# Reading the interface of a nanobody and a bacterial monooxygenase

The starting design is a 123-residue nanobody (VHH) that sits against a largely helical face of its target, an antibiotic biosynthesis monooxygenase from Pseudomonadota, or possibly one domain of it.

Target sequence: MLIILGYVHVEPSVLRQFKDDMKLLANSVRAREGNISYDVAVQDCLAGKLLISERWENQIALSAHLESAETVAFIDRWQNSMKGEILKYDVFNERGLMEL

Starting nanobody: QVQLVETGGGLVQAGGSLRLSCAASGSTSSIISMGWFRQAPGKEREFVATIGFALGGIYYADSVKGRFTISRDNGKNMVYLQMHSLKPEDTAIYYCAALVRTGPTSGGLSLYWGQGTQVTVSS

Folding the sequences together gives this model.
């Protein structure tokens, strides 16, 4: 399983537009085979800062998302207005918080 | 770090065909996908087609489906756009684009652009 975690900053003046666009992207992504979750939350409105959290079954599913027309169009629209610090983690043994 | 060179543009009559080519050079191992965008005079640049490098997934804008075909030359970083049944509305500068992995700390993705090639469809 893969976890994608990090932050995106945008100019605060376009945060509402960016957030609305991210909601549309997220809805499409959640319908893709192998997406477990795709979440975007505004962390700091004044700084234009968003938290990104994604879970994917495997690299093939993530690669299909990254190659998709929706991803390319999104990057084209926002790459000059956004800056990201996003990492990928290989994870094992998912369990409830209280399980050992 | 990725350089893109388009060829194959030109003048063609409505109903005609053209084939565009894009050669990628430089740090090409980080390419996630390549594709085509176009910009008509006085309009915003719009998506045309893309092909993925890992899975080979192909995507088209609705306006070109059934008329345009994107393909990739295995063993080379060459991408082609075969255009058929061209219309005056297809007149634009066509840009090759590459989506590239740019490193773990910078958000991870960037689009690189070619210089563009003019396609003109006369009525």

Numbering runs sequentially along each chain, without an antibody numbering scheme. The structures and binding effects described here may be plausible, but all are computed and none is measured.

The binder's CDR1 residue Ile32 rests against target Leu66 and Glu67. In CDR2, Ala54 and Leu55 hydrogen bond through their backbone to target Glu67, and Leu55 also covers target Ile60, Ser63 and Ala64. The binder's Phe47, Thr50 and Tyr59 gather around target Ala69.

CDR3 residues Leu99, Leu109 and Leu111 meet target Ile75, with the Leu111 backbone hydrogen bonding to target Gln79. From the framework, Phe37 lies against target Val72 and Asp76, while Trp113 touches that aspartate and Arg45 forms a salt bridge with it.

Every swap is in the binder, and each variant is compared with its parent, the best design up to that point.

## 1. Leu111 to Tyr

Q: Does Leu111 to Tyr make the binder–target association less stable?

A: Yes, it is predicted to become far less stable. The CDR3 leucine fits against target Ile75 and Asp76, whereas the tyrosine variant cannot be placed reliably. A long, rigid ring with a polar tip may suit this helical surface poorly. Leu111 stays.

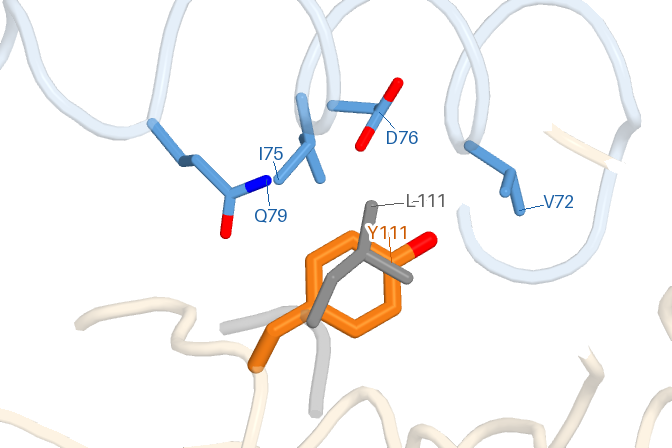
Leu111 to Tyr near target Val72, Ile75, Asp76 and Gln79, with the old side chain gray, the new one orange and target residues blue. Throughout, dashed lines are the polar contacts of just the one model drawn; the description keeps to bonds found in a majority of the models.

## 2. Ser33 to Tyr

Q: How would you describe the impact of Ser33 to Tyr on binding?

A: Strongly negative, according to the prediction. The CDR1 serine only grazes target Glu67 and Val72, and with tyrosine no dependable binding arrangement emerges. Light contact need not mean there is room for a ring. The swap is dropped.

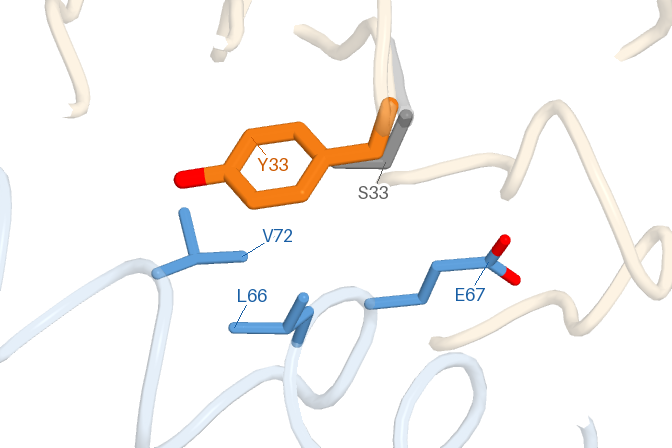
Ser33 to Tyr beside target Leu66, Glu67 and Val72.

## 3. Gly52 to Asn

Q: Does the Gly52 to Asn variant show enhanced affinity over the parent?

A: No, predicted affinity is greatly diminished. Gly52 lies just within reach of target Glu67, and the variant's position on the target is uncertain. Adding a side chain may crowd the helix or reshape the CDR2 backbone that holds Glu67. Glycine is kept.

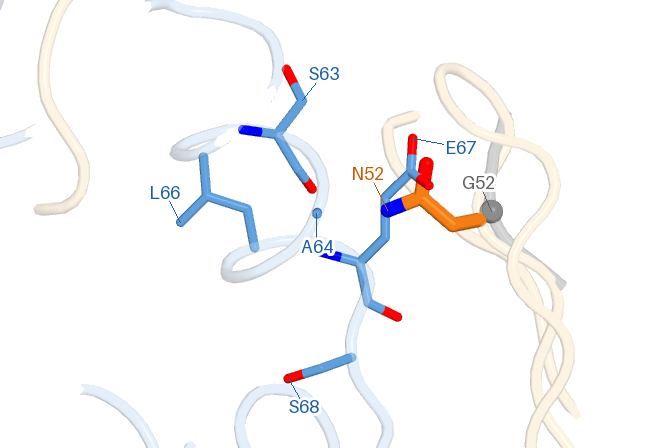
Gly52 to Asn, overlaid on the parent's pose, near target Ala64, Leu66, Glu67 and Ser68.

## 4. Tyr59 to Ala

Q: Is the association less stable with Tyr59 to Ala?

A: No, computed stability is about the same. The CDR2 tyrosine lies against target Ser68 and Ala69, while alanine only brushes Ala69. The binder's Phe37 also loses contact with target Asp76. These contacts appear dispensable, but with nothing gained, the parent stands.

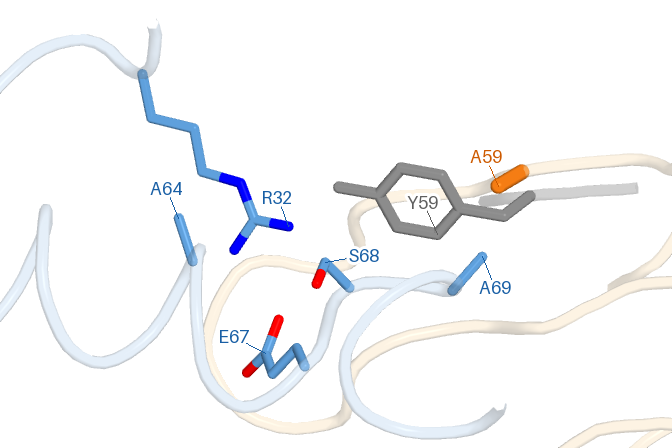
Tyr59 to Ala near target Arg32, Ser68 and Ala69.

## 5. Ser33 to Arg

Q: What impact does Ser33 to Arg have on binding?

A: A strongly negative one is predicted. Arginine could in principle pair with target Glu67, which the serine lightly touches, but the variant finds no reliable placement. As with tyrosine, bulk is a plausible obstacle. Ser33 remains.

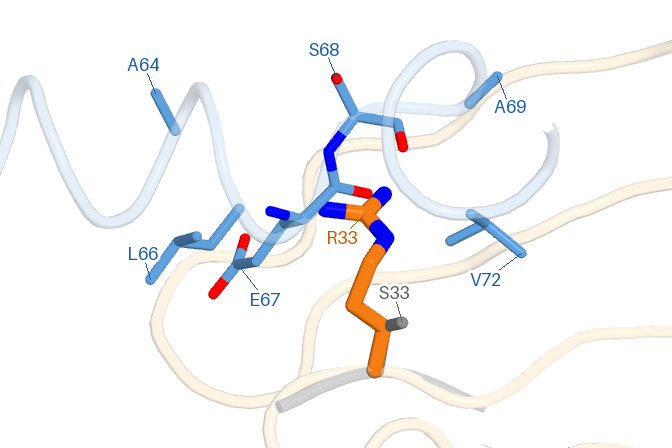
Ser33 to Arg, overlaid on the parent's pose, near target Leu66, Glu67, Ala69 and Val72.

## 6. Ser33 to Ala and Gly107 to Asp

Q: Do Ser33 to Ala and Gly107 to Asp together enhance affinity?

A: No, modelled affinity is much diminished. In the parent, CDR3 residue Gly107 skims target strand residues Gly84, Glu85 and Ile86, but the variant's contacts cannot be established. Aspartate might be repelled by Glu85, and alanine removes the hydroxyl at position 33. Either swap could be responsible, and neither is kept.

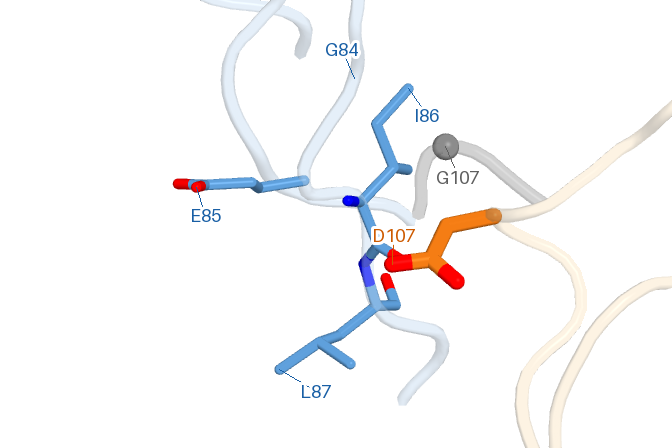
Gly107 to Asp, overlaid on the parent's pose, beside target Gly84, Glu85, Ile86 and Leu87.

## 7. Arg101 to Pro and Ser110 to Ala

Q: Do Arg101 to Pro and Ser110 to Ala make the association less stable?

A: No, it is predicted to become more stable. Neither arginine nor proline at CDR3 position 101 makes lasting contact with the target. Ser110 grazes target Gln79, and alanine grazes Ile75 as well.

Such small contact changes explain little. Proline may stiffen the loop, or alanine may suit the nonpolar surroundings, but their effects cannot be separated. Both swaps pass into the new parent.

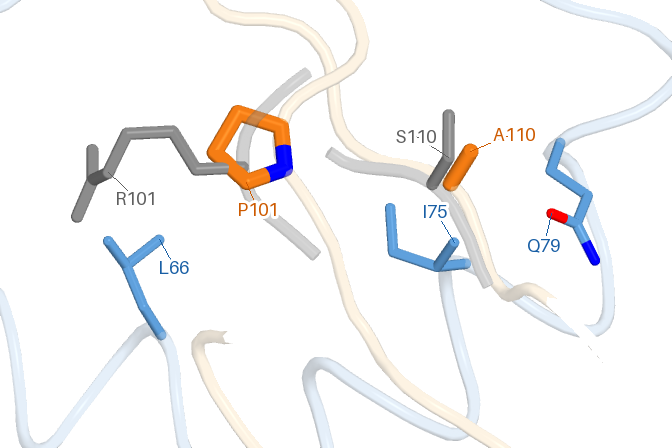
Arg101 to Pro and Ser110 to Ala, with target Leu66, Ile75 and Gln79.

## 8. Leu99 to His

Q: How would you describe the impact of Leu99 to His on binding?

A: Strongly negative, the prediction suggests. Leucine rests against target Ile75. Histidine keeps that contact, reaches target Leu66 and hydrogen bonds to its backbone. Burying a polar ring among nonpolar side chains may cost more than the new bond returns. Leu99 is retained.

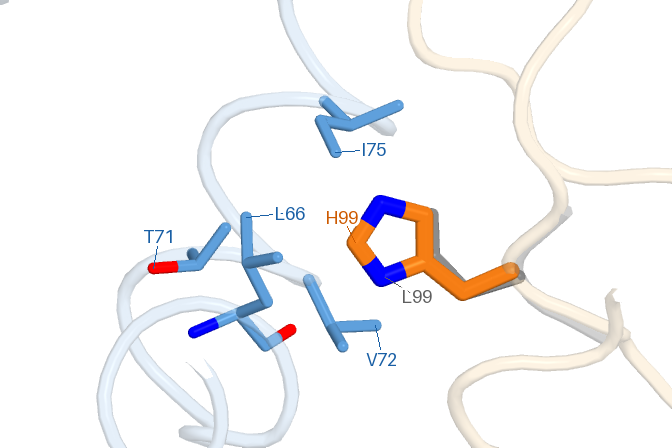
Leu99 to His among target Leu66, Thr71, Val72 and Ile75.

## 9. Phe53 to Tyr and Ser106 to Val

Q: Does the variant with Phe53 to Tyr and Ser106 to Val show enhanced affinity?

A: No, computed affinity is diminished. Either ring at CDR2 position 53 makes only glancing contact with target Glu67. In CDR3, Ser106 shares a backbone-to-backbone hydrogen bond with target Ile86, whereas valine merely brushes that residue. Branched valine may shift the loop, though the tyrosine could also contribute. Both swaps are discarded.

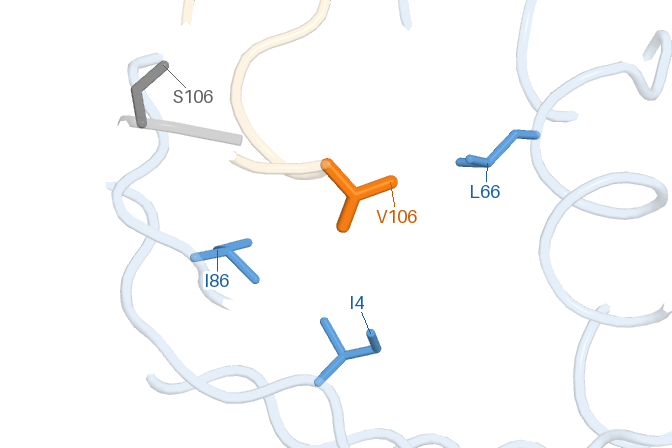
Ser106 to Val, with the parent overlaid on the variant's pose, near target Ile4, Leu66 and Ile86.

## 10. Ala54 to Lys and Leu111 to Phe

Q: Is the association less stable with Ala54 to Lys and Leu111 to Phe?

A: Yes, it is predicted to become less stable. Lys54 preserves the backbone bond to target Glu67 without adding a salt bridge. Phe111 keeps leucine's contacts with target Val72, Ile75 and Asp76 and the bond to Gln79, and now leans on Gln79 too.

Meanwhile, target Val72 trades its contact with the binder's Phe37 for one with Phe47. The larger ring may be nudging the interface, but the lysine cannot be ruled out as a cause. The parent is unchanged.

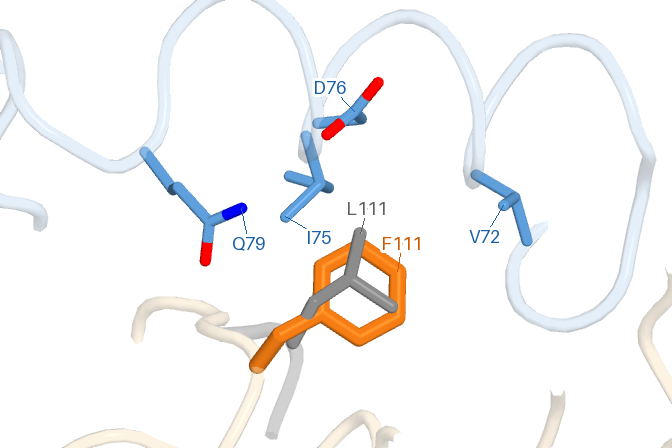
Leu111 to Phe against target Val72, Ile75, Asp76 and Gln79.

## 11. Tyr59 to Ile

Q: What impact does Tyr59 to Ile have on binding?

A: The modelled impact is strongly negative. Isoleucine meets target Ser68 and Ala69 just as tyrosine does, so the contacts do not explain the loss. Since alanine is tolerated, the trouble may be isoleucine's branching close to the backbone. Tyr59 stays.

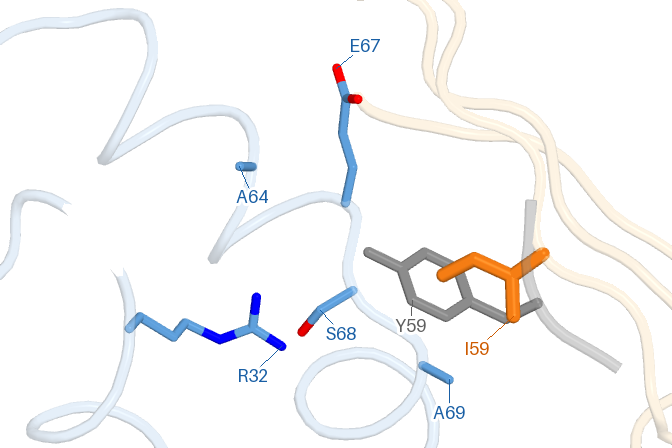
Tyr59 to Ile near target Arg32, Ser68 and Ala69.

## 12. Ser106 to Arg

Q: Does the Ser106 to Arg variant show enhanced affinity over the parent?

A: Yes, predicted affinity is enhanced. Serine's backbone bond to target Ile86 disappears and arginine makes no persistent contact, so direct interactions do not account for the gain. The loop may settle differently, or the positive charge may be drawn loosely toward target Glu85. This variant becomes the parent.

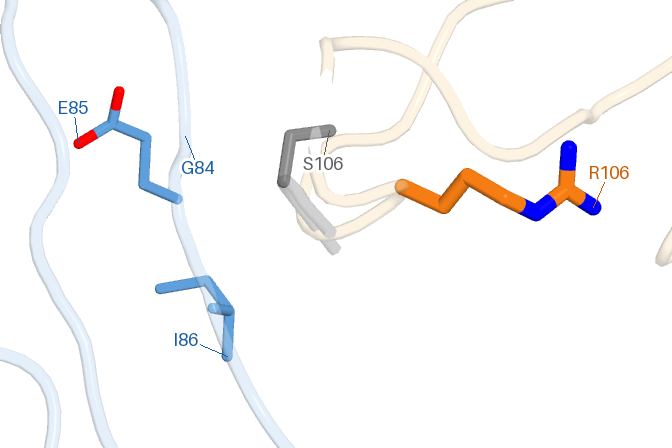
Ser106 to Arg near target Gly84, Glu85 and Ile86.

## 13. Thr105 to Arg

Q: Does Thr105 to Arg make the association less stable?

A: No, the computed association becomes more stable. The CDR3 threonine just reaches target Glu85 and Leu87, while arginine lies firmly against Leu87. No salt bridge appears, so the benefit may come from arginine's long hydrocarbon stem covering the leucine. Arg105 is carried forward.

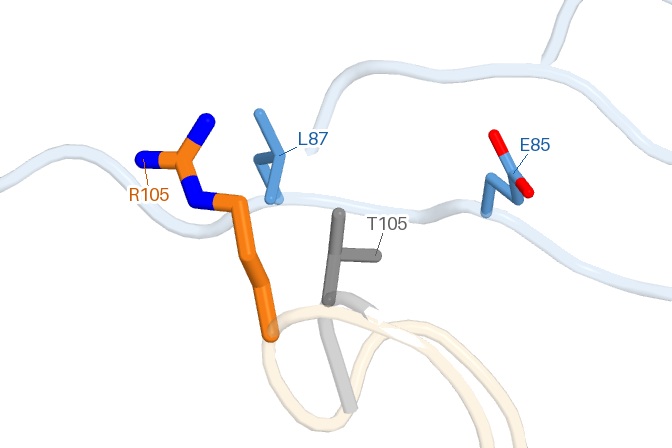
Thr105 to Arg beside target Glu85 and Leu87.

## 14. Leu111 to Thr

Q: How would you describe the impact of Leu111 to Thr on binding?

A: Strongly negative, by prediction. Leucine spans target Val72, Ile75 and Asp76, and with the shorter, more polar threonine the binder cannot be positioned dependably. Since the aromatic variants also fall short, this site seems to need leucine's particular size and shape. Leu111 remains.

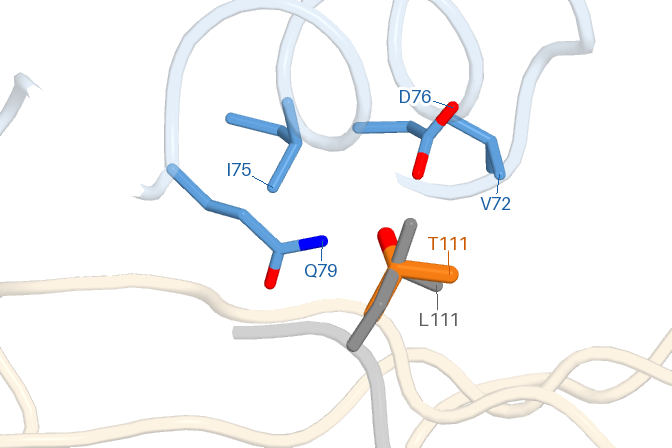
Leu111 to Thr near target Val72, Ile75, Asp76 and Gln79.

## 15. Gly107 to Thr

Q: Does the Gly107 to Thr variant show enhanced affinity?

A: No, modelled affinity is diminished. In this parent, Gly107 makes the backbone-to-backbone bond with target Ile86. Threonine preserves it and adds contact with target Glu85 and Ile86, so lost contacts are not the explanation. The loop may need glycine's flexibility to lie comfortably along the strand. Glycine stays.

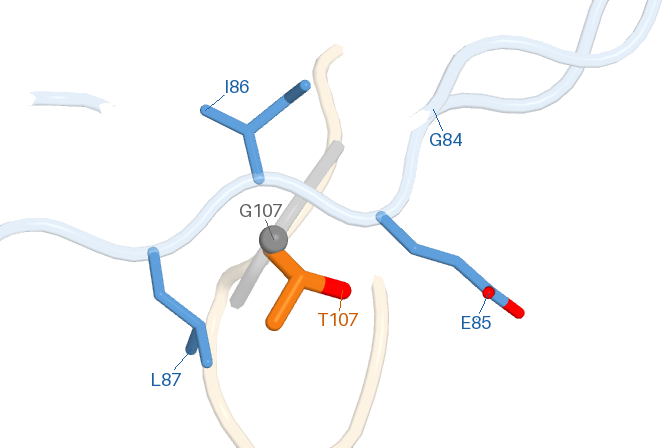
Gly107 to Thr alongside target Gly84, Glu85, Ile86 and Leu87.

## 16. Arg105 to Ser

Q: Is the association less stable with Arg105 to Ser?

A: Yes, it is predicted to be less stable. Arginine lies against target Leu87, which serine hardly reaches. This matches the earlier threonine and supports the idea that length matters here. Arg105 is kept.

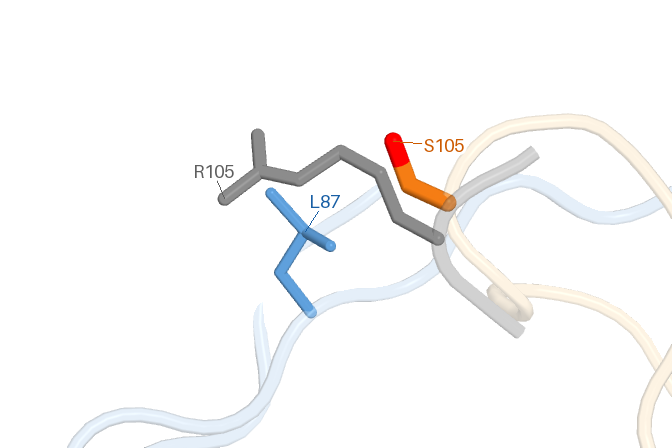
Arg105 to Ser next to target Leu87.

## 17. Phe53 to Arg and Arg105 to Ser

Q: What impact do Phe53 to Arg and Arg105 to Ser have on binding?

A: A strongly negative one, as computed. Ser105 again gives up most of the contact with target Leu87. In this parent, the Phe53 backbone hydrogen bonds to target Glu67, but Arg53 only grazes it. The drop exceeds that from Ser105 alone, suggesting that Arg53 adds its own penalty, perhaps by unsettling CDR2. Neither swap is kept.

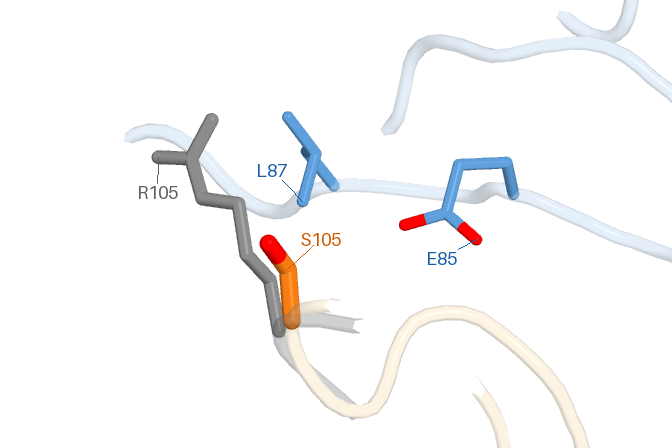
Arg105 to Ser near target Glu85 and Leu87.

## 18. Ser33 to Asn

Q: Does the Ser33 to Asn variant show enhanced affinity over the parent?

A: No, predicted affinity is diminished. Where serine makes only light contact, asparagine hydrogen bonds to the backbone of target Glu67. However, the binder's Phe53 loses its own bond to that residue. Even a modest increase in size seems to disturb the neighboring loop, and Ser33 stays.

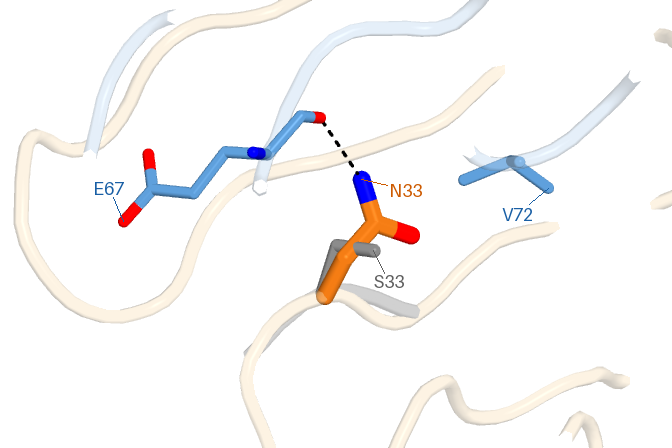
Ser33 to Asn beside target Glu67 and Val72.

## What this target wants from a binder

The best design is variant 13, which carries Arg101 to Pro, Thr105 to Arg, Ser106 to Arg and Ser110 to Ala. It is predicted to bind far better than the starting design, with a confidently modelled interface.

Final nanobody: QVQLVETGGGLVQAGGSLRLSCAASGSTSSIISMGWFRQAPGKEREFVATIGFALGGIYYADSVKGRFTISRDNGKNMVYLQMHSLKPEDTAIYYCAALVPTGPRRGGLALYWGQGTQVTVSS

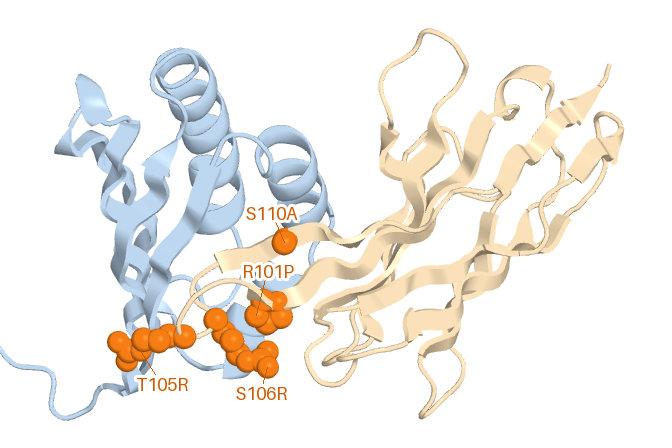
The whole final complex, with the target pale blue, the binder pale orange and side chains that differ from the start as orange spheres.

The predictions favor a nonpolar cluster around target Ile75, supplied by the binder's Leu99, Leu109 and Leu111. Target Glu67 is held by the backbone of binder residues 53 to 55, with Phe53 retained and a small Ser33 and Gly52 nearby. The binder's Ile32, Phe37, Phe47, Thr50, Leu55 and Trp113 also line the helical face, and Arg45 pairs with target Asp76, though no swap tests these.

Along the target's strand, the predictions favor a long side chain such as arginine at binder position 105 to cover Leu87, and glycine at 107 to pair with Ile86. Arg106 and the Pro101 and Ala110 combination are also favored, for reasons the contacts leave unclear.

They disfavor enlarging binder positions 33, 52 or 107, putting histidine at 99, replacing Leu111 with an aromatic or small polar residue, and placing isoleucine at 59, where alanine is tolerated. An added hydrogen bond or contact is not enough to improve predicted binding when the side chain suits its surroundings poorly.